# Fitting a minibinder to an anti-sigma factor antagonist

A protein surface that mixes oily and charged side chains poses a double problem: a binder has to cover the hydrophobic groups without stranding the charges away from water or a partner. This site on a bacterial anti-sigma factor antagonist was such a surface, with leucine, methionine and phenylalanine alongside acidic and basic residues.

Target sequence: MERGNQGAVRVLALDGYLDAHTAPHFENAIQEEMQGGNLNMVADCGRLTYISSAGLGVFMSFIEEIRDAGGDIKLAAISPKVYQVFEVLGFPALFDILDTVEAAAAKFAEGGRKEF

Starting minibinder, 72 residues: SLRRFLIKLVKRIMMGKSPEEQIREIIKEIPVEELKRMHEEALKYVPLSEFLRKLIELYVKLAEEEIKRESQ

The predicted pose of the binder on its target:
């Protein structure tokens, strides 16, 4: 899984399929970021072509803990096809979903956070 | 908040648990003043999906019952 930054925000790039076989890789990436103190993440879905219930479950498994710690996972660049899957469980009401990684990362600044 | 409540509820439903049973369990842990505020928020919420619409309708019904129970 490719990882990067958009300023102080960590970007986790999803590629291809997020399903029961690949979900552990995404889980590990989120855990590693949290262990490193990085609580502000964007899931870049620009190359994501398929997501299963197991993939949706990764988001649900971590979001409470991350938000309780003052962070968030935001989603970006979801294709219309994949967005329909997110819609089934009401993810657009549960998560911040934006058109671009840049826009999603910018949403963290609205909380009044300062950069050093 | 309603968003935080829905996260907890949807997660439990994805684990195969009963929506009604889970709403009742979660509601009992919410102070009545917060439950009243969440109830007002839920009445104003316009769900974008049928799944959320049904969950919100069930939550509104059960929250009203709990608020009445606490006022007696």
């Amino acid at each position: 899984m490719e990882r990067g930054n958009q300023g102080a925000v960590r970007v986790l790039a999803l590629d291809g399929y997020l399903d029961a076989h690949t979900a552990p890789h995404f889980e590990n990436a989120i855990q590693e970021e949290m262990q490193g103190g990085n609580l502000n993440m964007v899931a870049d879905c620009g190359r994501l072509t398929y997501i299963s219930s197991a993939g949706l479950g990764v988001f649900m498994s971590f979001i409470e803990e991350i938000r309780d710690a003052g962070g968030d996972i935001k989603l970006a660049a979801i294709s219309p096809k994949v967005y329909q899957v997110f819609e089934v469980l009401g993810f657009p009401a549960l998560f911040d979903i934006l058109d671009t990684v840049e826009a999603a990362a910018a949403k963290f600044a609205e909380g009044g956070r300062k950069e050093f | 908040s309603l968003r935080r409540f829905l996260i907890k509820l949807v997660k439990r439903i994805m684990m195969g648990k009963s929506p009604e049973e889970q709403i009742r369990e979660i509601i009992k842990e919410i102070p009545v003043e917060e439950l009243k505020r969440m109830h007002e928020e839920a009445l104003k919420y316009v769900p974008l999906s049928e799944f959320l619409r049904k969950l919100i309708e069930l939550y509104v019904k059960l929250a009203e019952e709990e608020i009445k129970r606490e006022s007696q």

All structures and changes in binding described here were predicted, not measured. Each mutant was made from the working design, the best sequence up to that point, and compared with it.

## The contact faces of helices 4 and 1

L52H changed a leucine in binder helix 4 that rested on target Gly90. The mutant was predicted to perform far worse than the working design, and could not be placed reliably on the target. Glycine leaves the backbone open to close approach, and a polar ring may have suited that spot poorly.

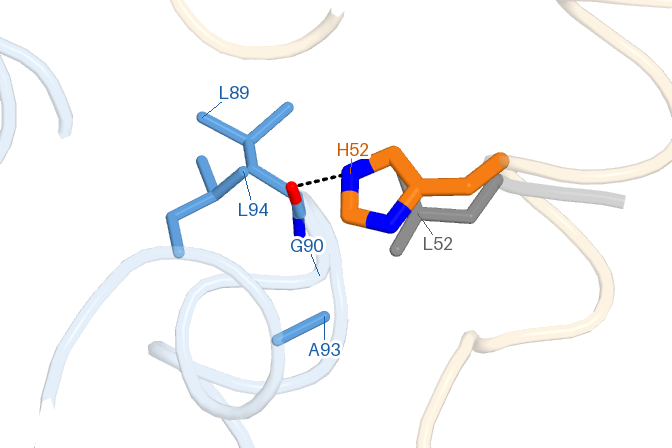
L52H beside target Leu89, Gly90, Ala93 and Leu94, with the old side chain gray, the new one orange and target residues blue. Here and below, any dashes link polar atoms that lie close in one sampled model; the text follows the consensus of the predictions, so the two can differ.

I7V removed one carbon from a helix 1 residue lying against target Met60, Ile63, Glu64 and Leu94. The predicted outcome was a gain of affinity, and the change was kept. Val7 touched only Glu64 and Leu94, and binder Lys8 stopped packing against Glu64. The lost contacts did not explain the gain, though a smaller side chain may have fitted more easily.

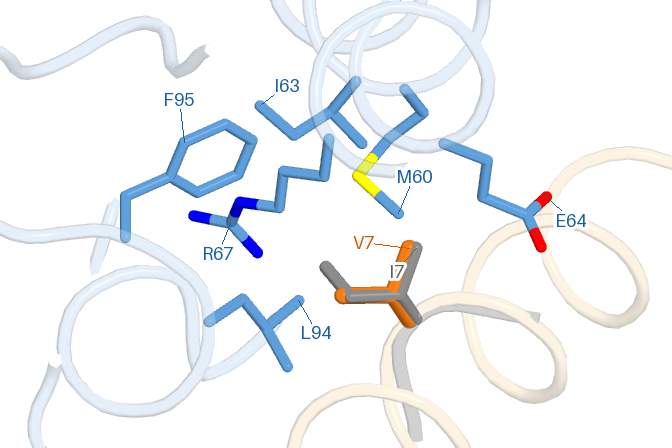
I7V among target Met60, Ile63, Glu64 and Leu94.

R3I/M14I altered both ends of helix 1. Binder Arg3, though near the like charge of target Arg67, formed a salt bridge with Asp96 and leaned on Leu94 and Phe116. Binder Met14 covered target Leu56, Met60 and Leu89. With these changes, predicted affinity fell sharply. Ile3 kept only Phe116, while Ile14 met target Ser53 and Leu89. Binder Ser1 and Arg4 replaced Leu2, Leu6 and Tyr45 against Phe116. Either the missing bridge or the shorter reach at position 14 could have been responsible.

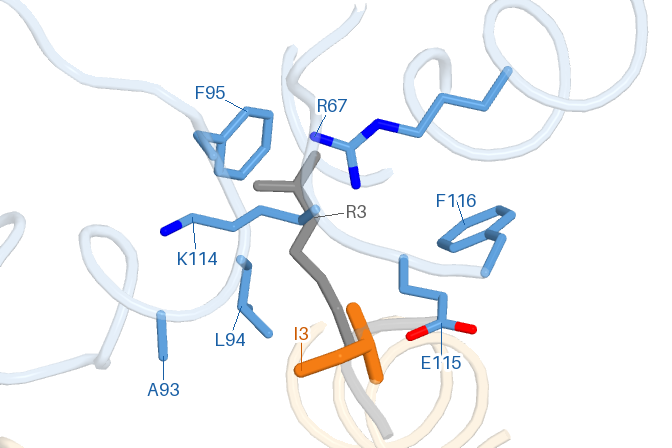
R3I near target Arg67, Leu94 and Phe116.

## The amino terminus and its neighbours

R4K exchanged a helix 1 arginine paired with target Asp68. The modelled result was essentially no change in binding, and the working design kept Arg4. Lysine made the same salt bridge, suggesting that either positive group could serve.

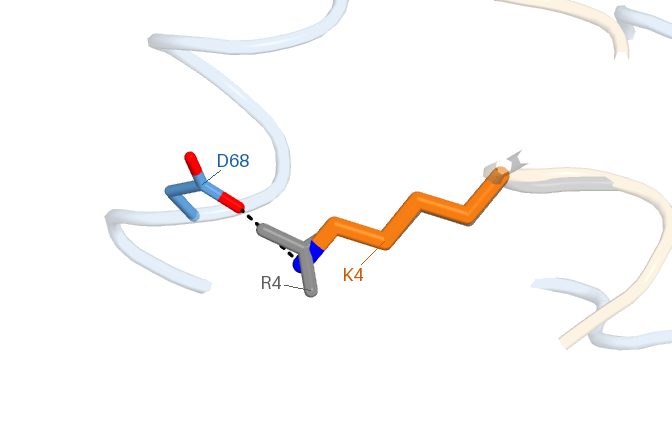
R4K opposite target Asp68.

S1K/E41K replaced binder Ser1, hydrogen-bonded to target Glu115, and helix 3's Glu41, which lay against target Phe116. So changed, the binder was expected to bind worse. Neither lysine found a lasting partner, and binder Leu2, Arg3 and Leu6 all left Phe116. One or both changes may have unsettled the packing around that ring.

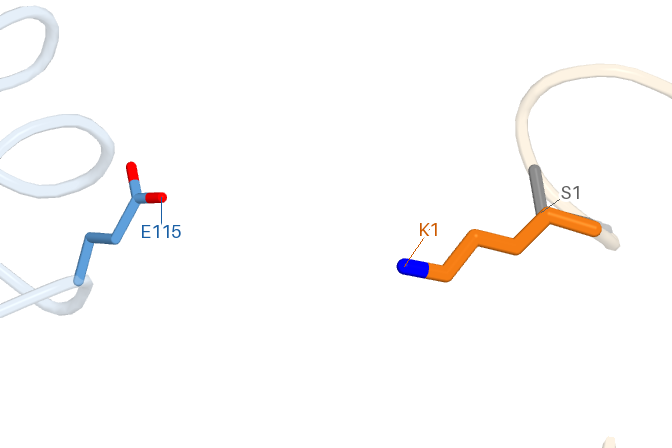
S1K beside target Glu115.

R4L put leucine in place of the binder arginine bridging to target Asp68. This mutant performed far worse in the prediction, with no dependable bound arrangement. Since lysine had been tolerated, the likely cost was the lost positive charge.

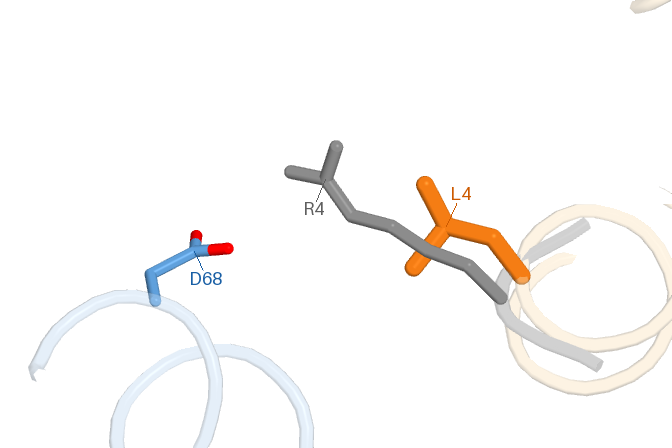
R4L opposite target Asp68.

L6I/Y45V changed two binder residues touching target Phe116, one in helix 1 and one in the loop after helix 3. A large loss of affinity was predicted, and the binder's position became uncertain. Both replacements branch close to the backbone and may have enclosed the ring less well, but their effects could not be separated.

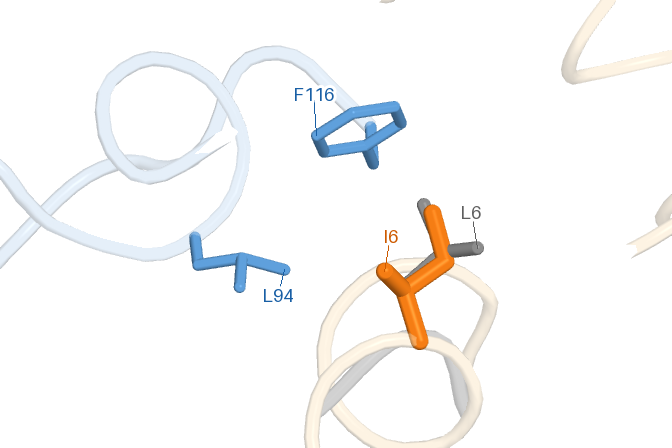
L6I near target Leu94 and Phe116.

R3Y/Y45V again replaced the binder tyrosine on target Phe116, together with the arginine that engaged target Leu94, Asp96 and Phe116. Computed affinity dropped steeply, and no trustworthy complex emerged. Tyrosine could not reproduce the salt bridge, although Y45V might also have done the damage.

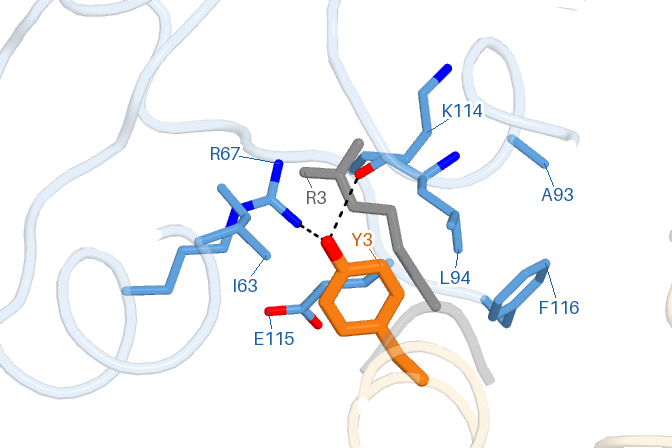
R3Y among target Arg67, Leu94 and Phe116.

## Helix 4 and the middle of helix 1

F51M/L55N/I56V altered binder helix 4, where Phe51 sat on target Val88 and Leu89, while Leu55 and Ile56 had no persistent target contact. The result was a predicted loss of binding. Met51 reached only Leu89, the other two stayed uninvolved, and binder Leu6 lost target Phe116. Reduced hydrophobic coverage or poorer packing within the binder could have accounted for it.

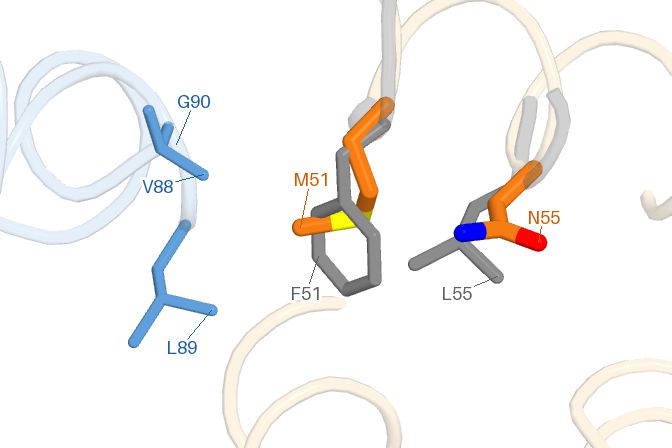
F51M and L55N with target Val88, Leu89 and Gly90.

L2Q/V7Y/S49N changed binder Leu2, on target Phe116; Val7, on target Glu64 and Leu94; and loop residue Ser49, which grazed target Glu87 and Gly90. The mutant was expected to bind far worse, and its placement was too doubtful for contacts to be read. Crowding by Tyr7 was plausible, given the earlier benefit of shrinking that residue, but was not isolated.

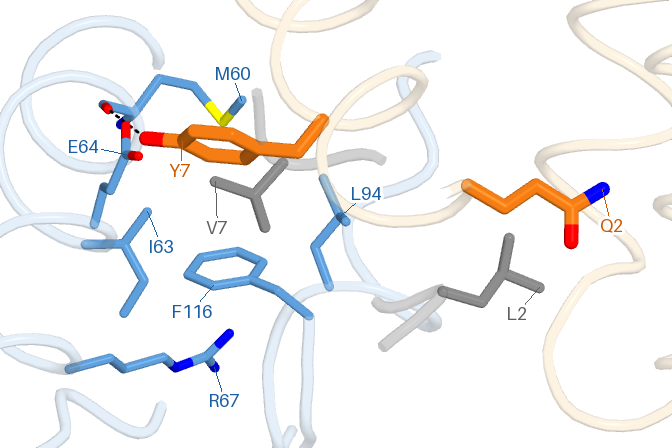
V7Y and L2Q with target Met60, Glu64, Leu94 and Phe116.

## The charged rim

Q22A/E41N replaced Gln22 in binder helix 2, which had no regular target partner, and Glu41, beside target Phe116. Predicted performance was about on par with the working design, which stayed as it was. Neither new residue held a target contact, so the glutamate's packing probably contributed little.

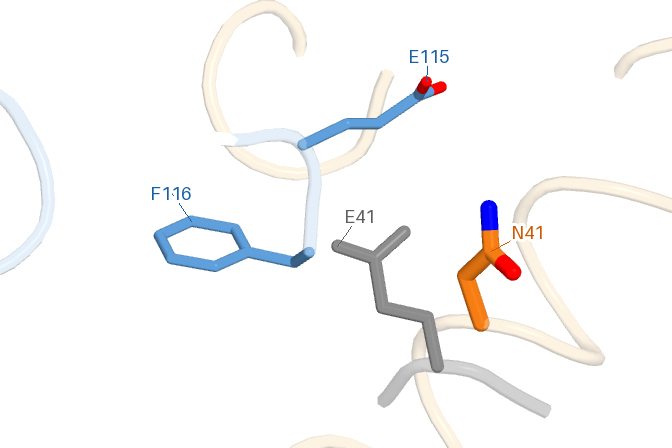
E41N near target Glu115 and Phe116.

S1K/R4H changed the binder's partners for target Glu115 and Asp68. The prediction was a large loss of affinity. Both polar links disappeared, and binder Leu2, Arg3 and Leu6 came off target Phe116, as in the earlier mutant containing S1K. Histidine, short and mostly uncharged at neutral pH, was probably a poor partner for aspartate, though Lys1 may have shared the blame.

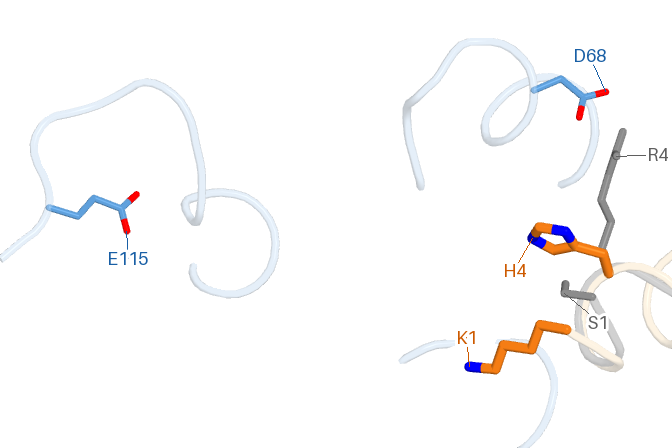
R4H and S1K with target Asp68 and Glu115.

R4K/K8R/L48S changed binder Arg4 and Lys8, salt-bridged to target Asp68 and Glu64 respectively, and Leu48, a loop residue without a stable target contact. Predicted affinity rose, and all three changes entered the working design. Lys4 kept its bridge, Arg8 only brushed Glu64, and Ser48 gained a hydrogen bond to target Glu87. Because R4K alone had been neutral, that bond was an attractive explanation, but no mutant tested L48S separately.

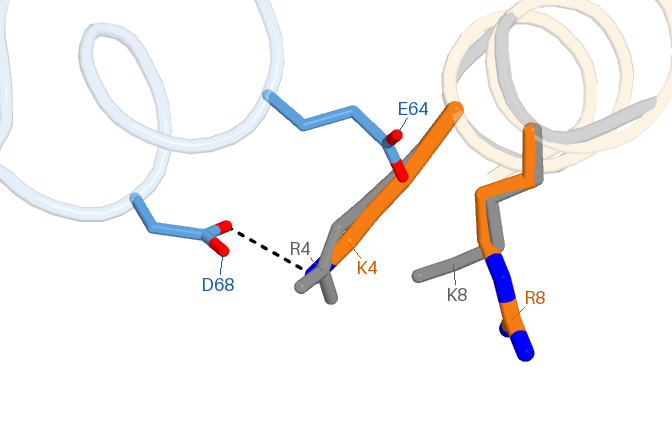
R4K and K8R facing target Asp68 and Glu64.

## Along the face of helix 1

R3V/V10F replaced binder Val10, on target Met60 and Leu94, and binder Arg3. By now that arginine bridged to target Asp96, hydrogen-bonded to the backbone of Leu94 and Lys114, and lay against both, plus Phe95 and Phe116. The modelled result was a severe loss of binding, without a credible docked structure. Valine could not supply those polar bonds, and Phe10 may also have been too bulky.

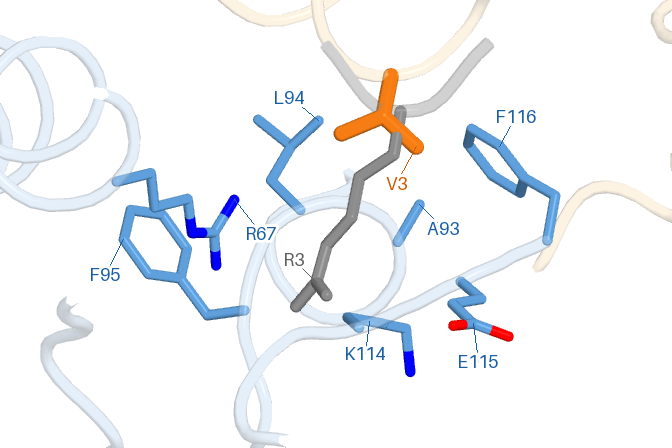
R3V among target Leu94, Phe95, Lys114 and Phe116.

S1N/M14V changed the binder serine bonded to target Glu115 and the methionine spanning target Leu56, Met60 and Leu89. The binder was then predicted to bind far worse. Asn1 had no lasting contact, Val14 merely skimmed target Ser53, Gly57 and Leu89, and binder Arg3 lost target Phe95. Like isoleucine, valine seemed too short for this patch, although neither was tested alone.

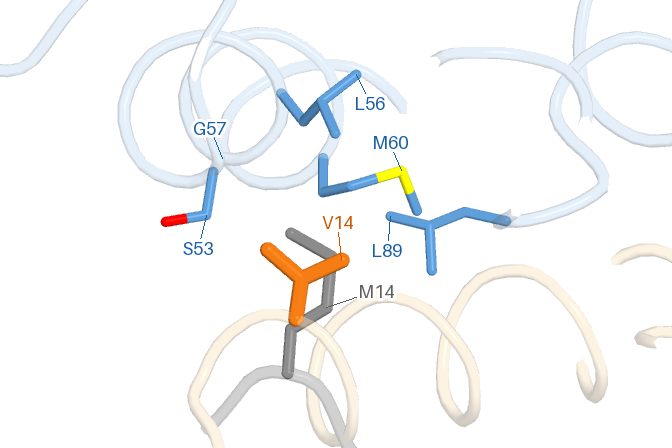
M14V with target Ser53, Leu56, Gly57, Met60 and Leu89.

V7F introduced an aromatic ring where binder Val7 met target Glu64 and Leu94. The mutant performed far worse computationally, and its binding geometry was unresolved. This single change supported the idea of a cramped space that favored valine over isoleucine and left little room for a ring.

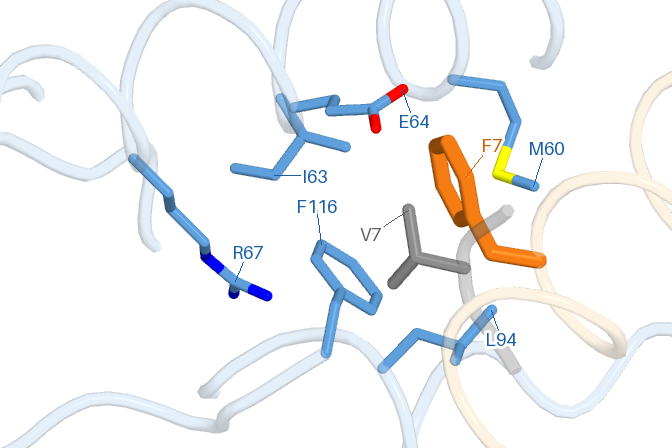
V7F among target Met60, Ile63, Glu64 and Leu94.

## Helix 3, its adjoining loop and the edge of helix 1

M38Q/E41F altered binder helix 3, where Met38 had no steady hold on the target and Glu41 touched target Phe116. The predicted outcome was a gain of affinity, and both changes were carried forward. Phe41 also lay against Phe116, while Gln38 stayed out of contact. One aromatic ring plausibly suited another better than glutamate had, but an indirect contribution from Gln38 remained possible.

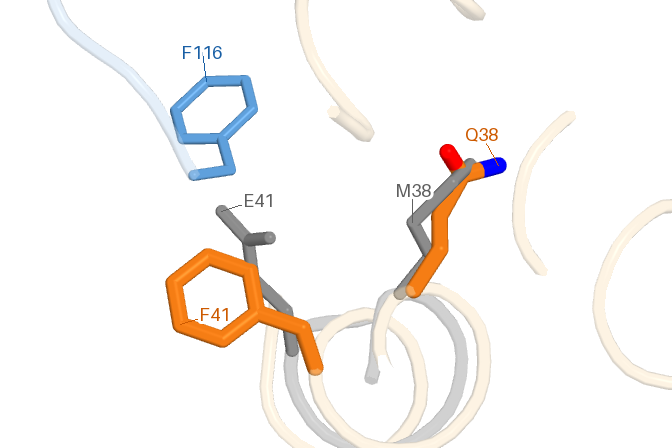
E41F and M38Q with target Phe116.

R8F/S48L/I56F replaced binder Arg8, now resting on target Glu64; Ser48, now only grazing target Glu87; and Ile56, which had no consistent target partner. Modelled affinity fell greatly. Phe8 scarcely reached Glu64, Leu48 brushed target Ala93, and Phe56 stayed unengaged. Binder Arg3 lost its hydrogen bond to target Leu94 and its packing against Phe95, and binder Tyr45 left target Phe116. Hydrophobic groups probably suited the two glutamates poorly, and Phe56 may have strained the fold.

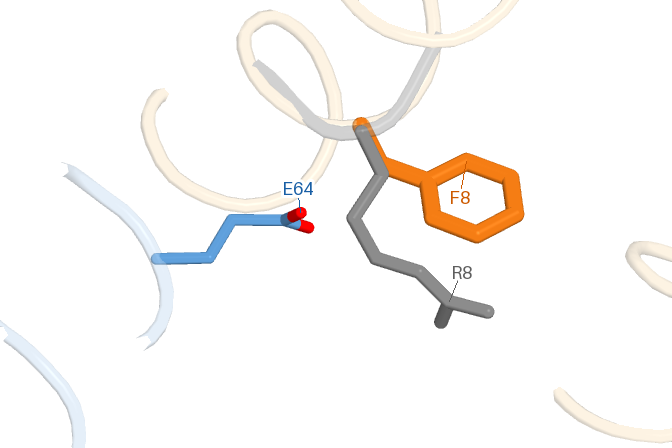
R8F beside target Glu64.

R8F/F41E/S48L repeated the changes facing target Glu64 and Glu87 and returned binder Phe41, on target Phe116, to glutamate. The computed result was a large loss of binding. Phe8 and Leu48 again made only glancing contacts, Glu41 held none, and Arg3 again lost its bond to the target Leu94 backbone. That recurrence pointed to one or both shared changes, with the missing ring at position 41 a possible further cost.

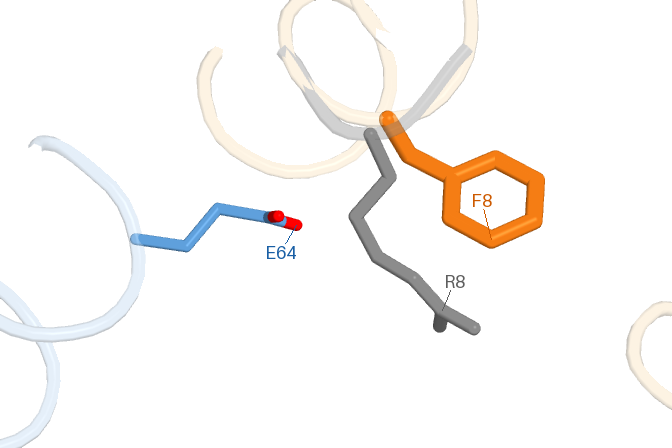
R8F opposite target Glu64.

## What the target wants from a binder

The best design carried R4K/I7V/K8R/M38Q/E41F/L48S. It was predicted to bind far better than the starting minibinder, and its interface was modelled with confidence.

Final sequence: SLRKFLVRLVKRIMMGKSPEEQIREIIKEIPVEELKRQHEFALKYVPSSEFLRKLIELYVKLAEEEIKRESQ

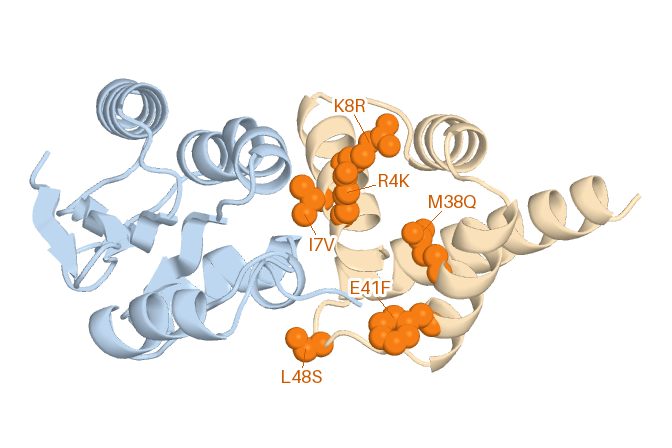
The final complex, with the target pale blue, the binder pale orange and side chains that differ from the start as orange spheres.

The predictions favored an interface carried by binder helix 1. Arginine at position 3 reached target Asp96 and the nearby backbone, lysine or arginine at 4 paired with target Asp68, and a small valine fitted at 7. Binder Val10 and the long, flexible Met14 together covered target Leu56, Met60, Leu89 and Leu94, while basic residues at 8 and 11 faced target Glu64.

Around that helix, the favored design gathered binder Leu2, Phe41 and Tyr45 on target Phe116, set Phe51 and Leu52 against target Leu89 and Gly90, and placed small polar serines at 48 and 49 near target Glu87 and Val88.

The clearest things to avoid, from single changes, were an uncharged leucine at binder position 4, an aromatic ring at 7 and histidine at 52. With less certainty, because the changes came in groups, the predictions also disfavored replacing binder Ser1, Arg3 or Tyr45, shortening Met14, and putting hydrophobic side chains at 8 and 48 along the target's acidic rim.